Client: The target is an HPF/RaiA family ribosome-associated protein from Nocardioides.

Target sequence: MEIQINADKHVAVDDQLRDRVREELDSVLAHVEHTVTRVEVHFRDDSPVRAVGPHIRCLLEARPSGREPVTVEAIAATATEALVGARHKLEARLQHVFDRVGATRLRATIRGR

Starting antibody Fv, each chain numbered sequentially: VH: QVQLQESGAEVMKPGASVKISCKATGYISEYQRLEWMKQRPGGGLEYIGEIILEDGNTYYNEKFKGKATFTADTSSNTAYMQLSSLTSEDSAVYYCARDQGFPYYWGQGTTLTVSS VL: DIELTQSPATLSVTPGDSVSLSCRASQSISNNLHWYQQKSHEPPRLLIKYASTLLSGIPSRFSGSGSGTDFTLSINSVETEDFGMYFCGQSYDRPYTFGGGTKLEIK

Predicted structure:
């Protein structure tokens, strides 16, 4: 799986965060099949003007073979927490996409008379 | 497929206020952010700021603080930008854009003309 | 604020020419640089994200390169539909900023 990581000025992408990104996205691979070969990861500091503590945004874009890209996001106090939240959403969203493909194939076959 | 629909063109007098809308359709996450940009005739683009639709959290470019105010209506997935105390310097096309780490999908633009 | 300086301001070419447009940032922005095309009376259209990633549906004659402070948009064999304005924009730090643009026009 190819993983691209981008961040704004305010989120440091060190080796520990890179390793964690790979670990979390490898878990998605185990659940959603071999058809996702590239995932883009984007970190941004989304702290509101009057918030206490940081609000880090993680956006994930997955590109399933032969399908439109899937984009999800989460915000949390740390990059790692935001990544974990976004990974959960990506996993659920990819499962939903594949279930719709299955339902579409079922509809295509039932009234072929 | 995200579509953004902005409100129609406006002609205003100096000193007035105007409210421009941007409606988002398609898949919208709970953290969907919309950004606003200004483009004067013959000119470059200026980032005004952004709002998160679900919770109304905002960021304003310091240049536009006191000029622009963002609000959102979560039930209709519509963001609003109010421009106050209009002058001829506010005459421009105003774009909203859907964020994917940066301005990604752009609306059609709202032309504002401020004239005496 | 991070300043983006585009050059040249105007580029006059004949269809079939290959061209390069420059965008220089006042400080390193890593790869947080995006290229947009804007035709008269239209909104900007994203061509390339994160310096070099071509969007789906954009012709392969467009490409982007660079990182840090120096970025290039290249068009191999310009077509008549390519004439218009080109802007770079950065998302490294708020406020986001845009270059002044390069006008690509027919010679």
């Amino acid at each position: 799986m190819e993983i691209q990581i981008n961040a704004d000025k305010h989120v440091a992408v060190d080796d520990q965060l890179r390793d964690r990104v790979r670990e979390e996205l490898d878990s998605v691979l185990a659940h959603v099949e071999h058809t996702v070969t590239r995932v883009e990861v984007h970190f941004r500091d989304d702290s509101p003007v009057r918030a206490v503590g940081p609000h880090i945004r993680c956006l994930l874009e997955a590109r399933p073979s032969g399908r439109e890209p899937v984009t999800v996001e989460a915000i949390a106090a740390t990059a790692t927490e935001a990544l974990v939240g976004a990974r959960h959403k990506l996993e659920a969203r990819l499962q939903h996409v594949f279930d719709r493909v299955g339902a579409t194939r079922l509809r295509a076959t039932i009234r072929g008379r | 497929q995200v579509q953004l629909q902005e409100s129609g063109a406006e002609v205003m007098k100096p000193g007035a206020s105007v409210k421009i809308s941007c409606k988002a359709t398609g898949y919208i996450s709970e953290y969907q952010r919309l950004e606003w940009m200004k483009q004067r005739p013959g000119g470059g683009l200026e980032y005004i700021g952004e709002i998160i639709l679900e919770d109304g959290n905002t960021y304003y470019n310091e240049k536009f603080k006191g000029k622009a105010t963002f609000t959102a209506d979560t039930s209709s997935n519509t963001a609003y930008m109010q421009l106050s105390s209009l002058t001829s310097e506010d005459s421009a096309v105003y774009y909203c854009a859907r964020d994917q780490g940066f301005p990604y999908y752009w609306g059609q633009g709202t032309t504002l003309t401020v004239s005496s | 604020d991070i300043e983006l300086t585009q050059s040249p301001a105007t580029l006059s070419v004949t269809p079939g020419d290959s061209v390069s447009l420059s965008c220089r940032a006042s400080q390193s922005i890593s790869n947080n640089l995006h290229w947009y095309q804007q035709k008269s009376h239209e909104p900007p259209r994203l061509l390339i994200k994160y310096a070099s990633t071509l969007l789906s549906g954009i012709p392969s004659r467009f490409s982007g390169s660079g990182s840090g402070t120096d970025f290039t948009l290249s068009i191999n064999s310009v077509e008549t539909e390519d004439f218009g304005m080109y802007f770079c924009g950065q998302s490294y730090d708020r406020p986001y900023t845009f270059g002044g643009g390069t006008k690509l026009e027919i010679k």

Consultant: Every structure and outcome here is a computed prediction, with no laboratory measurement behind it.

Client: Does light Tyr96 to Gly, in CDR-L3, hurt binding?

Consultant: No, predicted binding is essentially unchanged. Glycine gives up tyrosine's hydrogen bond to target Arg44, while light Arg94 gains one to the backbone of target Ser47, perhaps compensating. The starting design remains the parent.

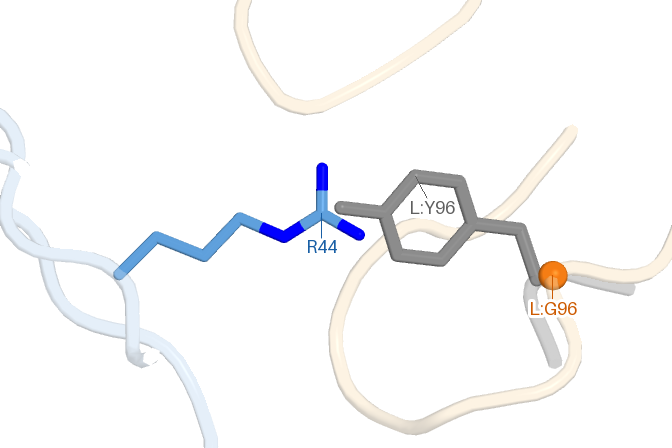
Light Tyr96 to Gly beside target Arg44, with the old side chain gray, the new one orange and target residues blue. Dashes in these pictures mark polar contacts in a single prediction; the text counts only contacts that most of the models share.

Client: Is heavy Arg33 to Ile, in CDR-H1, harmful or helpful?

Consultant: Helpful, the predictions suggest. Arginine forms a salt bridge with target Asp46 but sits close to the positive target Arg44 and Arg57. Isoleucine only grazes these residues, and heavy Glu50 and Ile52 now rest against target Val49. Relieving the repulsion probably outweighs losing the bridge. This mutant becomes the parent.

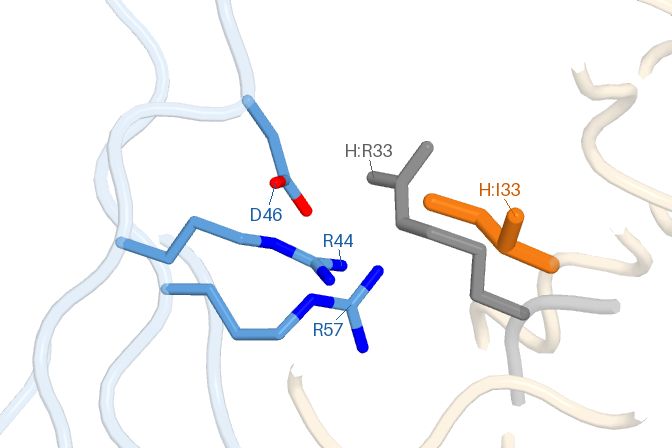
Heavy Arg33 to Ile, with target Arg44, Asp46 and Arg57.

Client: State whether heavy Glu54 to Arg, in CDR-H2, is favourable or unfavourable.

Consultant: Favourable, as modelled, so it is carried forward. Neither side chain holds a lasting contact with the target, leaving the gain without a direct explanation. Elsewhere, heavy Tyr31 trades target Arg50 for Glu73 and Ala74, and light Arg94 meets target Pro48.

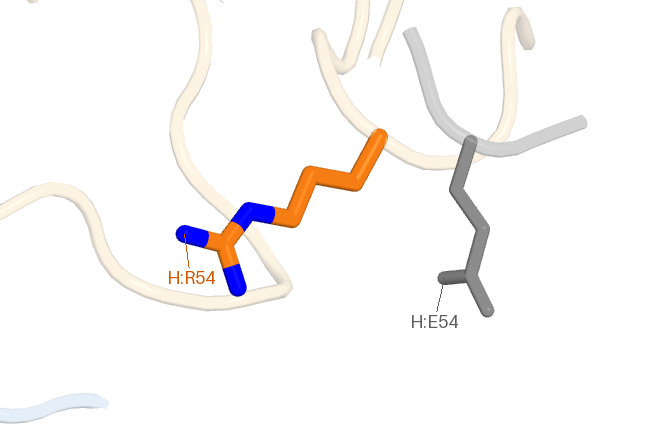
Heavy Glu54 to Arg, with no target residue near enough to draw.

Client: Does heavy Ile52 to Arg, in the same loop, hurt binding?

Consultant: Yes, it is predicted to hurt. Isoleucine lies against Val49 and Arg50 in a target loop. Arginine exchanges that fit for a salt bridge with target Asp46, and heavy Tyr31 loses its backbone hydrogen bond to target Arg57. Nonpolar packing seems to suit this spot better than added charge. Ile52 stays.

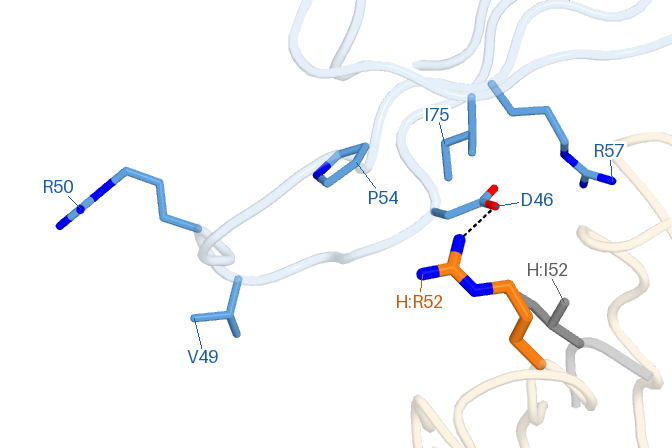
Heavy Ile52 to Arg, with target residues including Asp46, Val49 and Arg50.

Client: Is heavy Gly101 to Met, in CDR-H3, harmful or helpful?

Consultant: Helpful, by the computation. Glycine offers only a backbone hydrogen bond to target Arg44. Methionine keeps it and spreads across His42, Phe43, Arg44, Arg57 and Leu59 on the target's strands. Its flexible, nonpolar side chain probably fills space that glycine leaves empty. This is the new parent.

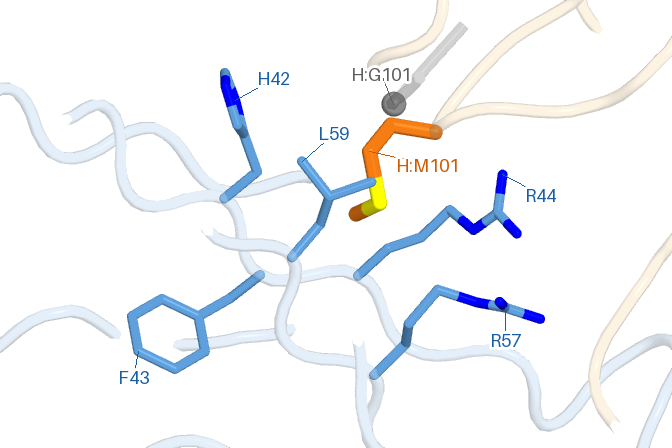
Heavy Gly101 to Met, with target His42, Phe43, Arg44, Arg57 and Leu59.

Client: Is nearby heavy Asp99 to Tyr favourable or unfavourable?

Consultant: Unfavourable in the prediction. Aspartate forms a salt bridge with target Arg44. Tyrosine hydrogen-bonds to that arginine and leans against it and target Arg57, but lacks the charge, and heavy Met101 loses its backbone bond to Arg44. A small acid seems the better partner for this positive patch, and Asp99 is kept.

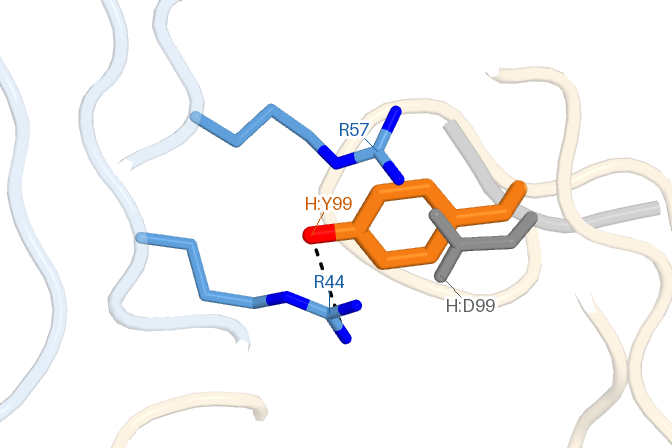
Heavy Asp99 to Tyr, with target Arg44 and Arg57.

Client: Does light Tyr50 to Asn, in CDR-L2, weaken binding?

Consultant: No, modelled binding stays about level. Both residues sit against target Asn6 and His42 and hydrogen-bond to the histidine, which suggests the aromatic ring is dispensable. The parent keeps tyrosine.

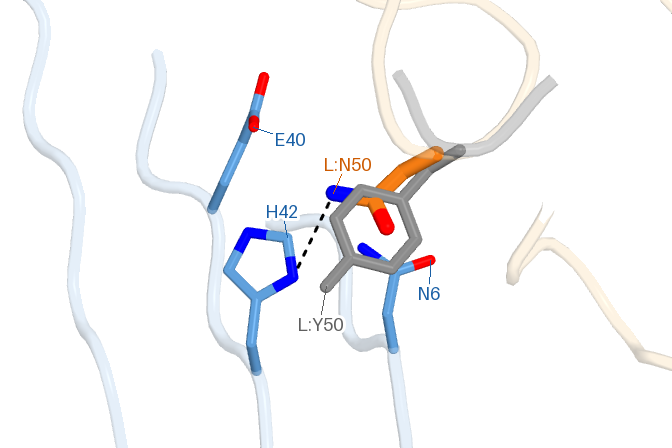
Light Tyr50 to Asn, with target Asn6, Glu40 and His42.

Client: Is light Ser56 to Thr, also in CDR-L2, harmful or helpful?

Consultant: Neither, on the predictions. Serine just brushes target Arg63 and Glu68, and threonine just brushes target Pro69. An extra methyl group probably has little to grip at this edge of the interface. The parent stands.

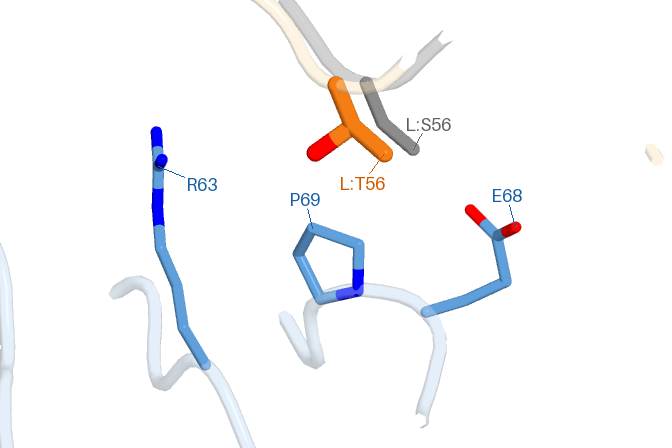
Light Ser56 to Thr, with target Arg63, Glu68 and Pro69.

Client: State whether heavy Tyr31 to Trp, in CDR-H1, is favourable or unfavourable.

Consultant: Neither; it is computed to be neutral. Tyrosine covers target Glu73, Ala74 and Ile75. Tryptophan keeps Ile75 and the backbone hydrogen bond to target Arg57, but swaps the others for target Arg50. The larger ring appears merely to relocate the packing, and is not adopted.

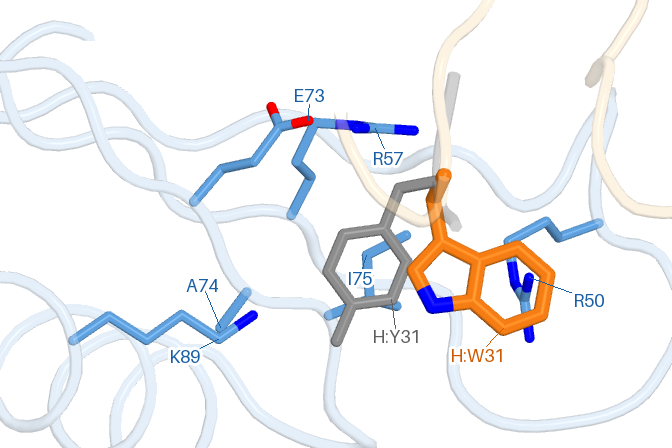
Heavy Tyr31 to Trp, with target residues including Arg50, Arg57, Glu73, Ala74 and Ile75.

Client: Does heavy Thr58 to Ala, in CDR-H2, hurt binding?

Consultant: No, expected binding is much the same. Either residue only skims target Pro48 and Val49, so threonine's hydroxyl and methyl seem to contribute little. The parent is unchanged.

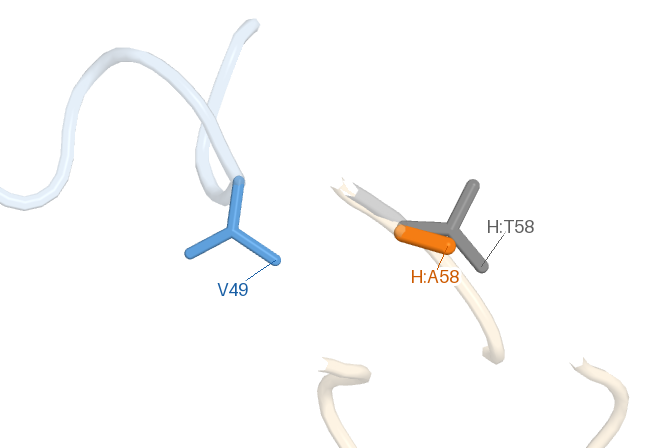
Heavy Thr58 to Ala, with target Val49.

Client: Is light Tyr92 to Trp, in CDR-L3, harmful or helpful?

Consultant: Neither, as predicted here. Both rings lie along Asp8 and Lys9 in a target loop, and the main-chain hydrogen bond with Lys9 persists. Tyrosine apparently covers the available surface already, and it stays.

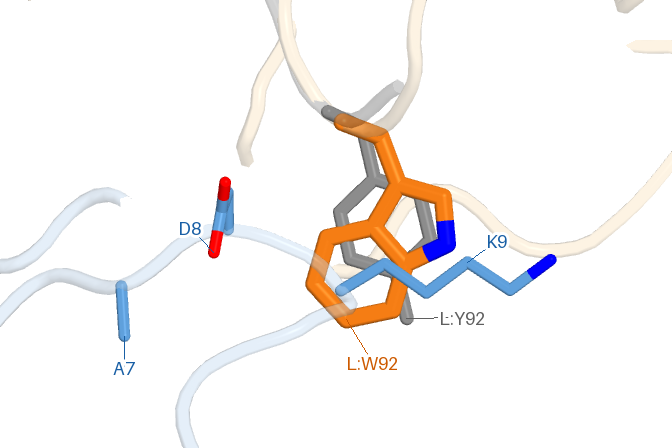
Light Tyr92 to Trp, with target Ala7, Asp8 and Lys9.

Client: Is light Arg94 to Lys, in the same loop, favourable or unfavourable?

Consultant: Unfavourable, according to the modelling. Although close to the like-charged target Arg44, arginine hydrogen-bonds to the backbone of target Asp45 and rests on Pro48. Lysine makes no lasting contact, and heavy Glu50 and Ile52 lose their packing against that target loop. Positive charge alone seems insufficient, so Arg94 remains.

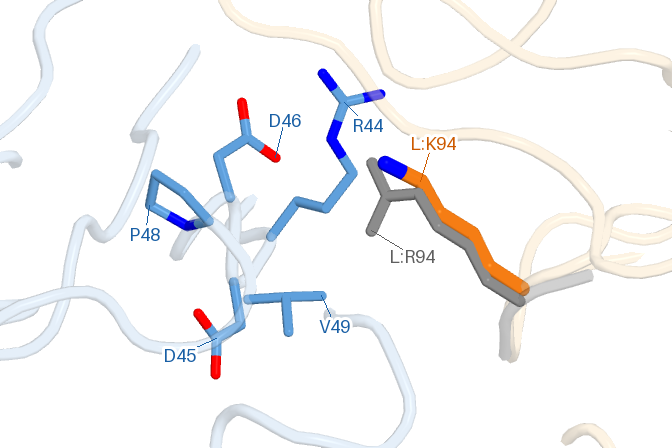
Light Arg94 to Lys, with target Arg44, Asp45, Asp46, Pro48 and Val49.

Client: Does light Ser56 to Gln hurt binding?

Consultant: No, the predicted binding hardly moves. Serine's faint contact with target Arg63 and Glu68 becomes an equally faint one with Glu68 and Pro69. As with threonine, the position seems too peripheral to matter much. Serine stays.

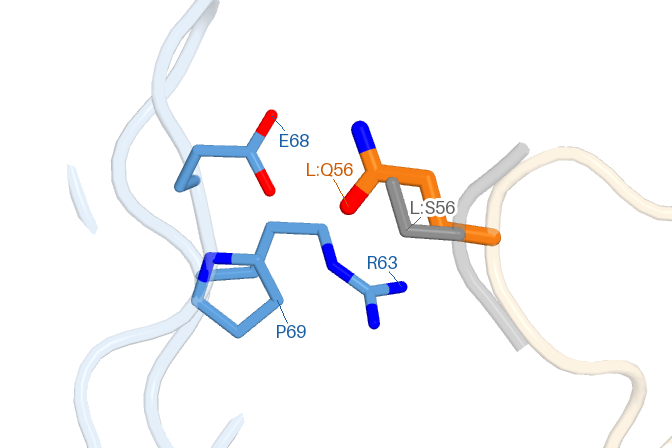
Light Ser56 to Gln, with target Arg63, Glu68 and Pro69.

Client: Is light Thr53 to Arg, in CDR-L2, harmful or helpful?

Consultant: Harmful, the predictions indicate. Threonine hydrogen-bonds to Arg38 on a target strand. Arginine gains a salt bridge with target Glu40 and a hydrogen bond to target Gln4, but presses its positive charge against Arg38. That repulsion, with the lost threonine bond, may outweigh the gains. The parent keeps Thr53.

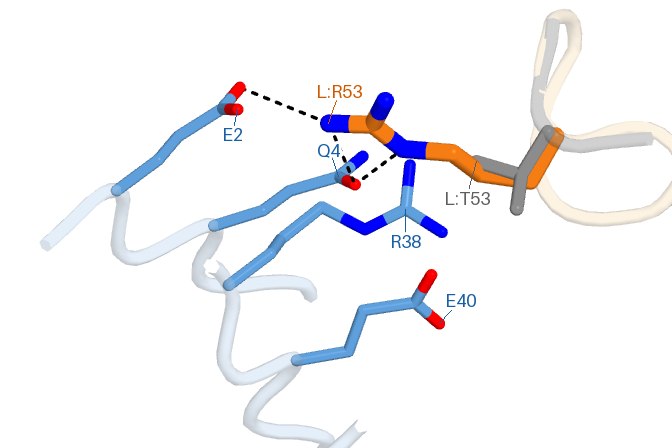
Light Thr53 to Arg, with target Glu2, Gln4, Arg38 and Glu40.

Client: State whether light Arg94 to Val is favourable or unfavourable.

Consultant: Unfavourable, as computed. Valine removes the like charge near target Arg44 and touches target Val49, but forfeits arginine's contacts with target Asp45 and Pro48. Heavy Ile52 and Tyr59 also lose packing against that loop. Since lysine fares worse too, arginine's long reach and flat, hydrogen-bonding tip may help position the loop. It is retained.

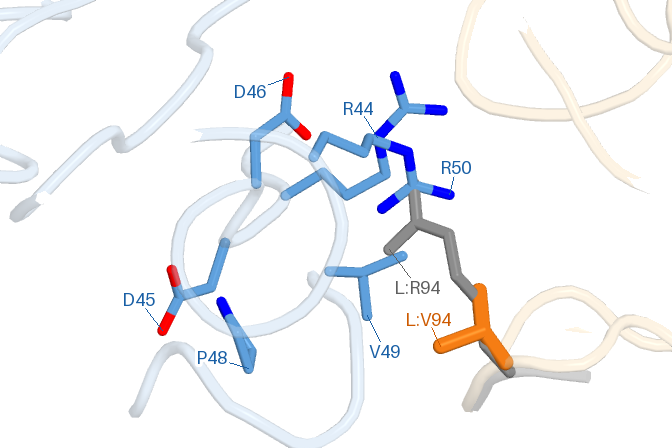
Light Arg94 to Val, with target residues including Arg44, Asp45, Pro48 and Val49.

Client: Which design is best overall?

Consultant: The one carrying heavy Arg33 to Ile, Glu54 to Arg and Gly101 to Met. Its predicted binding is far better than the starting design's, and its interface is modelled with confidence.

Final sequence: VH: QVQLQESGAEVMKPGASVKISCKATGYISEYQILEWMKQRPGGGLEYIGEIILRDGNTYYNEKFKGKATFTADTSSNTAYMQLSSLTSEDSAVYYCARDQMFPYYWGQGTTLTVSS VL: DIELTQSPATLSVTPGDSVSLSCRASQSISNNLHWYQQKSHEPPRLLIKYASTLLSGIPSRFSGSGSGTDFTLSINSVETEDFGMYFCGQSYDRPYTFGGGTKLEIK

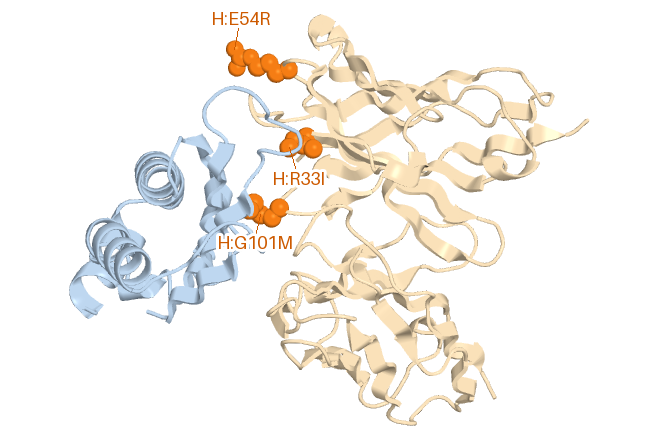
The whole final complex, with the target pale blue, the binder pale orange and side chains that differ from the start as orange spheres.

Client: What does this target want from a binder?

Consultant: Around target His42, Arg44, Arg57 and Leu59, the predictions favour a flexible nonpolar side chain at heavy 101, a small acid at heavy 99 and an uncharged residue such as isoleucine at heavy 33. For the target loop around Pro48 and Val49, they favour isoleucine at heavy 52 and arginine at light 94. Target Arg38 suits a small hydrogen-bonding partner at light 53. Arginine is preferred to glutamate at heavy 54, for unclear reasons.

Either tyrosine or tryptophan serves at heavy 31 and light 92, and tyrosine or asparagine at light 50. Light 56, light 96 and heavy 58 tolerate the substitutions tried. Light Lys49 pairs with target Glu40 and Glu61, and light Asp93 with target Lys9, though neither position is varied here.

The predictions argue against trading snug packing or an existing hydrogen bond for a new salt bridge, and against placing positive charge beside the target's arginines unless, like light Arg94, the residue makes contacts that repay the cost.